Our target was the phage-Barnase-EndoU-ColicinE5/D-RelE like nuclease 3 domain-containing protein from Helicobacter ailurogastricus.

Target sequence: MVDYLLQFEGGSKKIAIELLEESKAQEWGFKHPTDVRRTIDKSEIIHVLERHGENGTITQARQQPPVTKADIAQYPQYSDEADIKVLGRNDAGEVVISGKQINGHYVVVEQIRKGQNELAFKTMYFERGDLRKNPIFDSAVQEHPKHPSYELGLGRKSDTKMELDSTTTPPISRLKHARDQTSR
Starting binder, 72 residues: QKLYYEATDDAMDRMIKRLIAATGGNKELAYKALGRVDRRALKEVGNPGDVEKFLAALEEEFREILREVRRR

Structure prediction before any mutation:
Amino acid sequence: MVDYLLQFEGGSKKIAIELLEESKAQEWGFKHPTDVRRTIDKSEIIHVLERHGENGTITQARQQPPVTKADIAQYPQYSDEADIKVLGRNDAGEVVISGKQINGHYVVVEQIRKGQNELAFKTMYFERGDLRKNPIFDSAVQEHPKHPSYELGLGRKSDTKMELDSTTTPPISRLKHARDQTSR
Amino acid sequence: QKLYYEATDDAMDRMIKRLIAATGGNKELAYKALGRVDRRALKEVGNPGDVEKFLAALEEEFREILREVRRR
């Protein structure tokens, strides 16, 4: 899907990639939870690659592991498999912030667009260190302490089965991309 | 109201363009300088989740580091 979107001329091309599961749509407060579309726009793909891709601004300035096109193509799975999900806020409304501890961690951000009944991809990135020390969660967690999904990752932590390194439970997308790079 | 990544990524993206110009196109020096801006701003504010304070610190550190880069 990523290469398909990138071939279009102009700064924008949006597609719906799936229907959001109704229970998740209800959780995030959509008024019409049976019809919520998960969407991605070319502009956000370009933006992510320019900032967090192999030669991205933030990748280089903060020495982050880079995000690939294949990682972006699998962003719904990254979001759905997260250890932590919280609500945050920006000028456009509420966002869903998802993160998972791997060897380092990842973050996926999706914009809640109630007027369009969409959950729209905003960004994703990898980072070193402890997921819970990522600044994006600090302010968001304080704003929505009672949100049901906020506790999901904590349950895994208390289970001591939480994967602590990439050698035992590597990110699915990284393994798939290593095996499947010829399909880009 | 802005998330941590939205405002800071935008600011750093603008800063790197100016740092590349100031180093005469030396991207390695420019990205190293941007990393210094980021680290100094983080140290100054302590909590980068306070986005407005962190942005102000980024801009302040950027001005100082840009002056240093231009003298070379």

The structures I describe, and every verdict of better or worse, were computed; nobody measured binding.

The first mutant carried two mutations, L to K at position 34 and P to K at position 48. In the starting design, which was our first running best, L34 sat on the binder's second helix and rested against the target's A61. P48, in the loop after that helix, rested against the target's P135. Together the mutations were expected to hurt badly, and the running best stayed put. The model no longer settled on a trustworthy way of docking, so there were no new contacts to read. A likely reason is that two nonpolar contacts were traded for charged lysines, though the pair can't tell us which one mattered more.

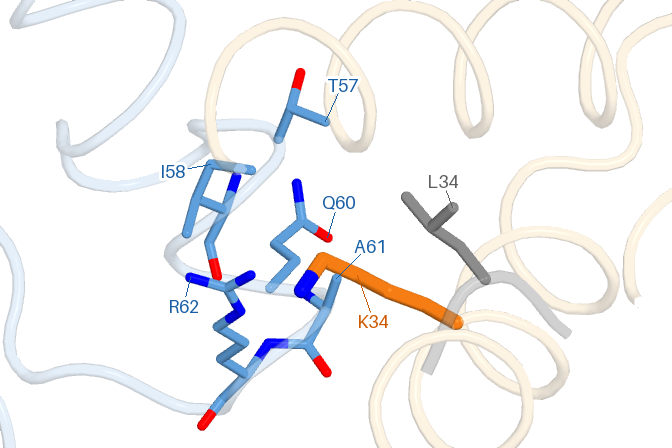
L to K at position 34, laid onto the earlier design's pose, with the old side chain in gray, the new one in orange and the target's T57, I58, Q60, A61 and R62 in blue. Only one of the repeated predictions is pictured each time, with dashes for its possible hydrogen bonds; the text counts only contacts that most of the models share.

The second mutant had a single mutation, I to Y at position 16, on the binder's first helix. I16 had been lying against the target's T57. The change was expected to hurt, plainly but not drastically, so we kept the running best. Y16 still lay against T57, and the binder's L3 even picked up a contact with the target's G88. The contact list therefore doesn't explain the loss. Perhaps the larger side chain was simply too bulky for the spot.

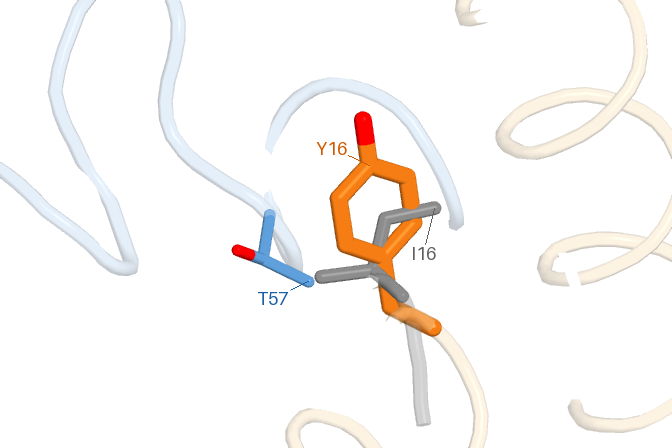
I to Y at position 16, beside the target's T57.

In the third mutant we had D to E at position 13 and D to W at position 38. D13, on helix 1, packed against the target's R51, formed a salt bridge with it, and hydrogen-bonded to T57. D38, on helix 2, packed against the target's R62 and paired with its charge. This combination was expected to hurt a great deal, and it was set aside. Again the docking was too uncertain to give contacts. The E at 13 keeps the negative charge, while the W at 38 gives one up in front of an arginine, so the W looks the more suspect of the two. That is an inference; the mutant itself doesn't separate them.

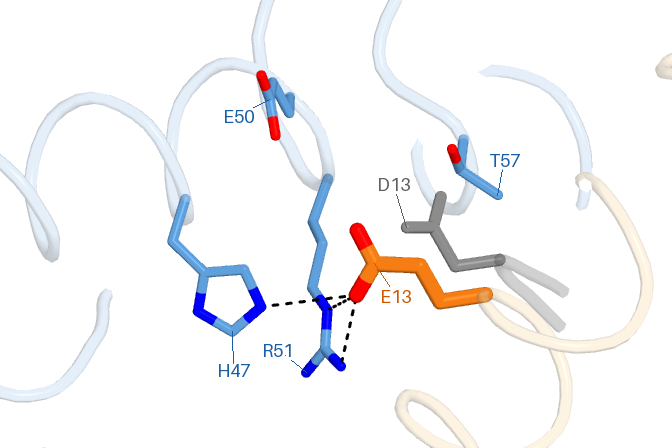
D to E at position 13, with the target's H47, E50, R51 and T57.

The fourth mutant combined M to A at position 12, D to L at position 13 and D to L at position 38. M12, on helix 1, had packed against the target's I58. The two aspartates were still doing the work I just described, facing R51 and T57 from position 13 and R62 from position 38. The prediction was strongly unfavorable, and the running best was unchanged. No dependable pose came out of it. Both leucines removed a negative charge that had been facing an arginine, which probably contributed, but the shortened side chain at 12 may have had a share too.

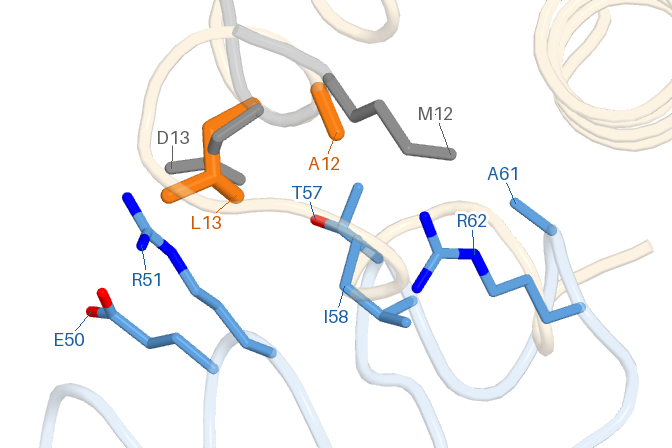
M to A at position 12 and D to L at position 13, laid onto the earlier design's pose, near the target's E50, R51, T57, I58, A61 and R62.

The fifth mutant returned to helix 1, with D to E at position 13 and I to A at position 16. As before, D13 held R51 and T57, and I16 lay against T57. This time the pair was expected to help, and the mutant became the running best. E13 kept the salt bridge with R51 and the hydrogen bond to T57, and now packed against both residues. A16 was left with only a faint contact to T57. One reading is that the acid was kept while the neighboring position was trimmed, but we can't divide the credit between them.

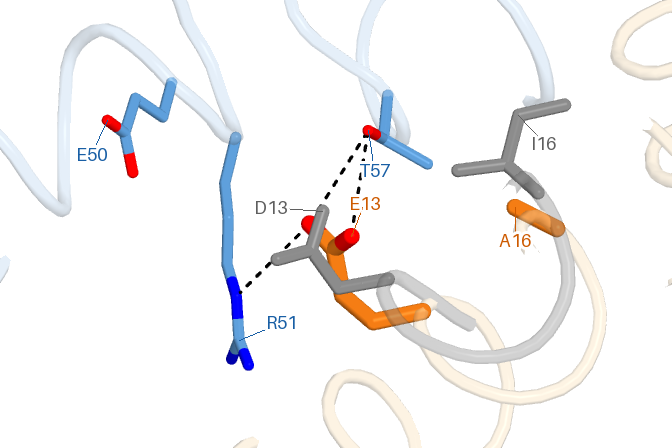
D to E at position 13 and I to A at position 16, with the target's E50, R51 and T57.

From that new running best, the sixth mutant made one mutation, L to K at position 42, toward the end of helix 2. L42 had no lasting contact with the target. The mutation was expected to help, and it was carried forward. The contacts give no explanation. K42 came near the target's R62, which has the same charge, and the binder's E6 lost its salt bridge with the target's K122. If anything, both changes point the other way, so I'd leave the cause open.

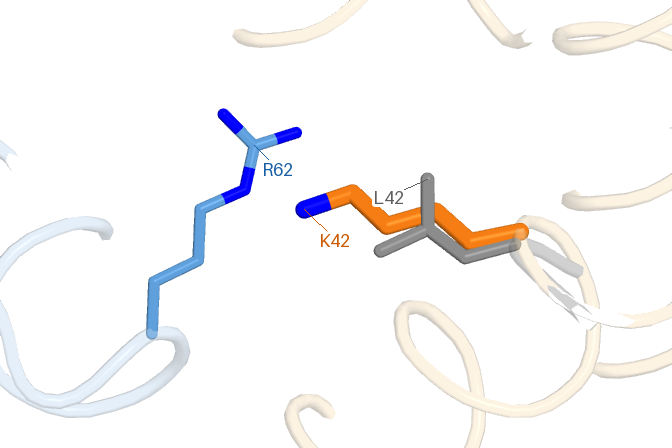
L to K at position 42, near the target's R62.

The seventh mutant took us to the very end of the chain, R to Q at position 72. R72 made no stable contact with the target. Even so, the mutation was expected to hurt severely, and we stayed with the running best. Q72 made no contact either. Elsewhere, E6 regained its salt bridge with K122 and packed against it, but left N90, while the binder's D9 stopped packing against R51. Those shifts are mixed, and they don't account for so large a drop.

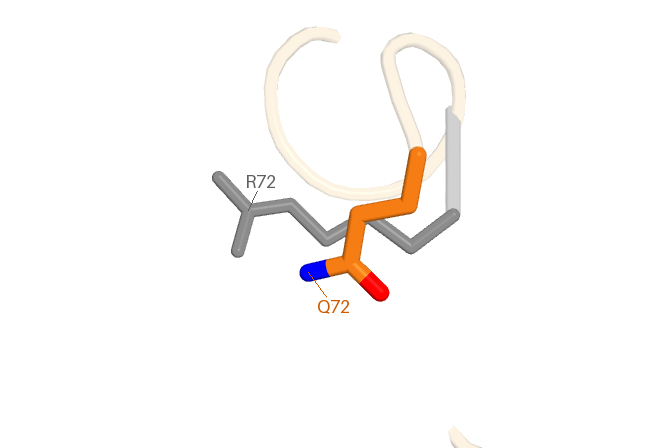
R to Q at position 72, with no target residue close enough to be drawn.

Right next door, the eighth mutant had R to A at position 71, at the end of helix 3. R71 was also out of reach of the target. Here the prediction was essentially neutral, neither help nor harm, and the running best was kept. A71 made no contact, and none was gained or lost elsewhere, which fits a side chain that doesn't take part in the interface.

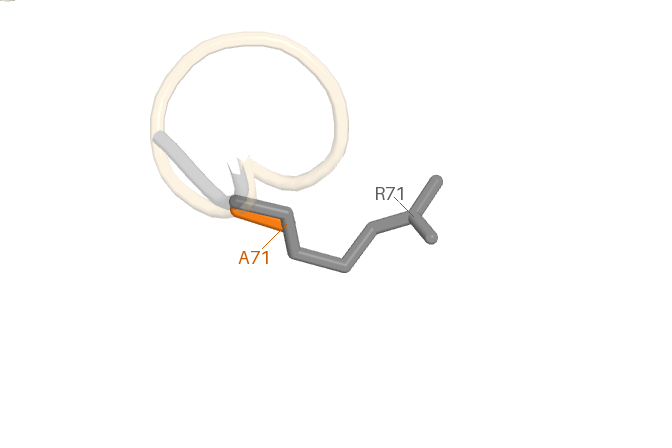
R to A at position 71, with no target residue close enough to be drawn.

The ninth mutant joined M to E at position 12, K to Q at position 42 and G to Q at position 49. In the running best, M12 packed against both I58 and R62 of the target. K42 sat near R62, and G49, in the loop between helices 2 and 3, only grazed P135 and S139. The set was expected to hurt badly and went no further. The docking became unreliable. One plausible contributor is the glutamate, which puts a charge where a nonpolar side chain had met I58, but three mutations at once leave that unproven.

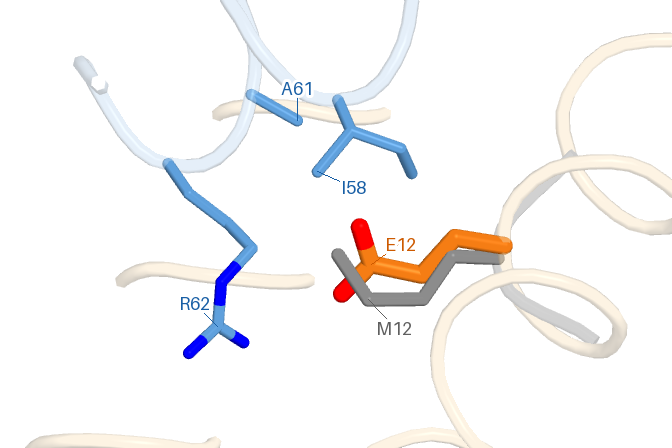
M to E at position 12, with the target's I58, A61 and R62.

In the tenth mutant the mutations were D to W at position 10, E to Q at position 13 and Y to N at position 31. D10 formed a salt bridge with the target's R51. E13 held the same arginine and also T57. Y31, on helix 2, packed against T57 and Q60. The prediction was again heavily against it, and the running best stood. No firm pose emerged. Two negative charges facing R51 had gone, and so had an aromatic ring. Any of these could have weakened the predicted interface.

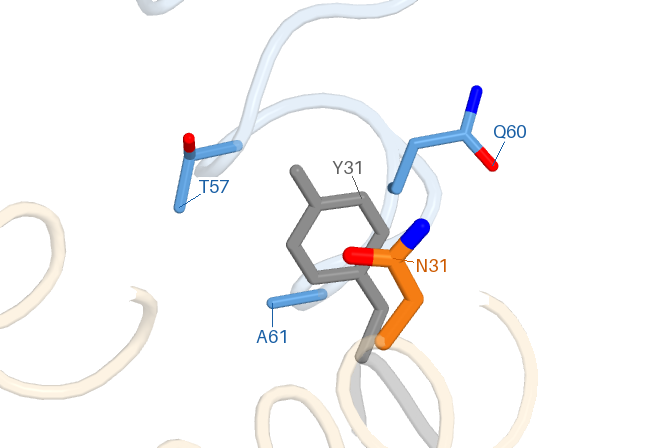
Y to N at position 31, laid onto the earlier design's pose, with the target's T57, Q60 and A61.

The eleventh mutant is a good one to guess at: L to I at position 34, alone. L34 packed against A61, and isoleucine is just as nonpolar and the same size. It was nevertheless expected to hurt a lot, and the running best didn't move. I34 still packed against A61, while E13 lost its hydrogen bond to T57. Since greasiness and size were unchanged, the difference may lie in side-chain shape, though the contacts alone don't explain a drop this large.

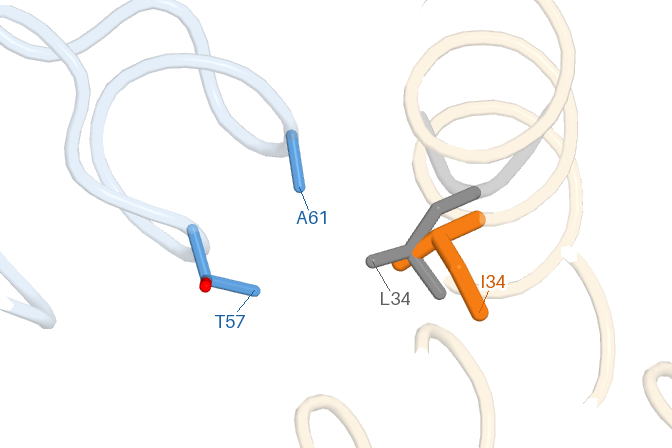
L to I at position 34, with the target's T57 and A61.

The twelfth mutant brought together M to L at position 12, E to N at position 13 and D to N at position 38. M12 was packing against I58 and R62, E13 was engaging R51 and T57, and D38 was paired with R62. The trio was expected to be very harmful, and we left the running best alone. The model gave no pose worth interpreting. Asparagine is polar but uncharged, so both salt bridges would have been given up, and that is the likeliest reason. The milder M to L change can't be judged from this.

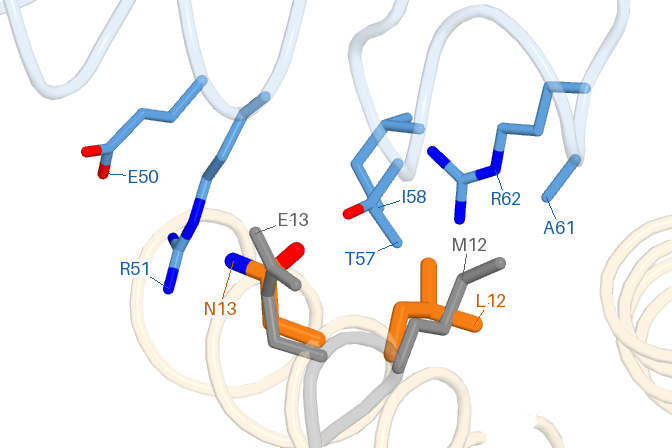
M to L at position 12 and E to N at position 13, laid onto the earlier design's pose, near the target's E50, R51, T57, I58, A61 and R62.

The thirteenth mutant changed two places away from the target: A to E at position 21, late in helix 1, and D to P at position 50, in the loop before helix 3. Neither A21 nor D50 had a lasting contact. Together they were expected to hurt severely, so the running best remained. The new residues made no contact themselves, but the rest of the interface shifted. L3 gained G88 and R89, and P48 gained D138, while D9 lost its packing on R51 and I58 and its hydrogen bond to H52. Losing D9's contacts may be part of the story.

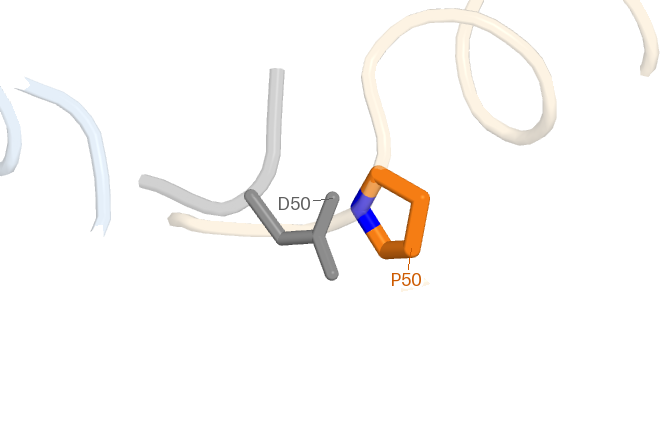
D to P at position 50, with no target residue close enough to be drawn.

The fourteenth mutant had E to K at position 6, D to S at position 38 and R to N at position 39. E6, on helix 1, hydrogen-bonded to the target's N90 and packed against it. D38 held R62, and R39 had only a marginal contact with A61. The combination was expected to do great harm, and it wasn't adopted. Once more the pose was too unsure to read. The K at 6 reversed a charge in a region where the target has K122, and the S at 38 removed the partner of R62, so lost charge pairing is a fair guess.

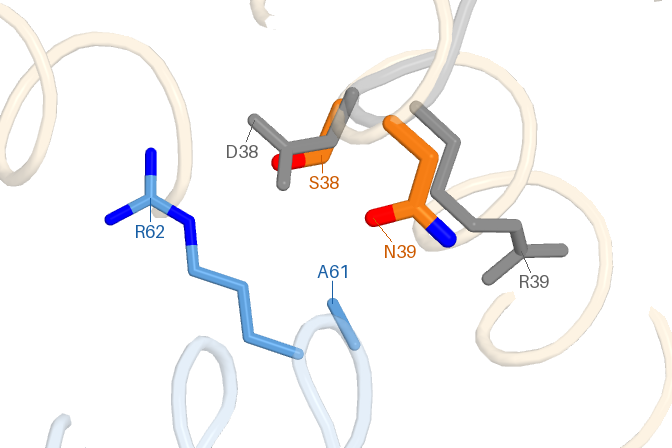
D to S at position 38 and R to N at position 39, laid onto the earlier design's pose, with the target's A61 and R62.

The fifteenth mutant carried D to E at position 9, D to P at position 50 and E to A at position 61. D9, on helix 1, packed against R51 and I58, hydrogen-bonded to H52 and formed a salt bridge with R62. D50 and E61, the latter on helix 3, had no stable contact. This set was expected to help, and it became the running best. E9 kept its packing and the bond to H52, but its salt bridge was now with R51. E6 regained its salt bridge with K122, though it no longer packed against N90, and L3 exchanged I97 for G88. The longer acid may reach R51 better, but credit belongs to the set. D50P now appeared in one harmful set and one helpful one, so it isn't ruinous in every setting.

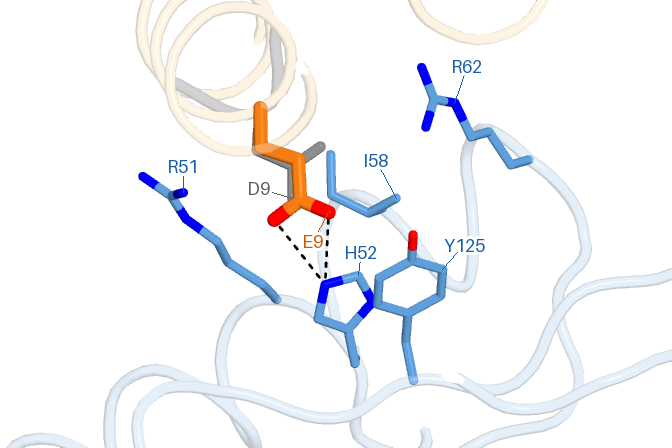
D to E at position 9, with the target's R51, H52, I58, R62 and Y125.

That fifteenth mutant was the overall best, and it was predicted to be far better than the starting design. It differs at positions 9, 13, 16, 42, 50 and 61.

Best design: QKLYYEATEDAMERMAKRLIAATGGNKELAYKALGRVDRRAKKEVGNPGPVEKFLAALEEAFREILREVRRR

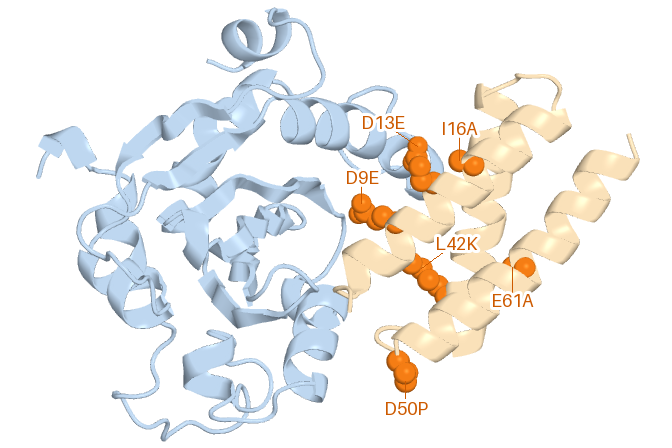
The whole final complex, with the target in pale blue, the binder in pale orange and the side chains that differ from the start as orange spheres.

So what does this target want from a binder? The predictions favor an acidic first helix. E9 and D10 pair with R51, E13 bonds to T57, and E6 reaches K122 and N90. On helix 2, D38 answers R62. Every mutant that neutralized position 13 or 38 was expected to hurt badly, always alongside other mutations, so acids there are a strong suggestion rather than proof.

Between the charges, nonpolar and aromatic side chains fill in: M12 against I58 and R62, Y31 against T57 and Q60, and P48 against P135 and D138. Changes at these three were only seen in harmful groups. Position 34 is clearer, because even isoleucine alone was disfavored, so keep the leucine against A61. Y5, which packs against V109, T123 and I136, was never varied.

At position 16, avoid bulk: tyrosine alone was disfavored, while alanine came in with a helpful pair. Lysine at 42 was favored by itself, despite R62 nearby. And don't assume that residues far from the target are free to change. R71 could become alanine at no predicted cost, yet R72 to glutamine was strongly disfavored, for reasons the contacts don't show.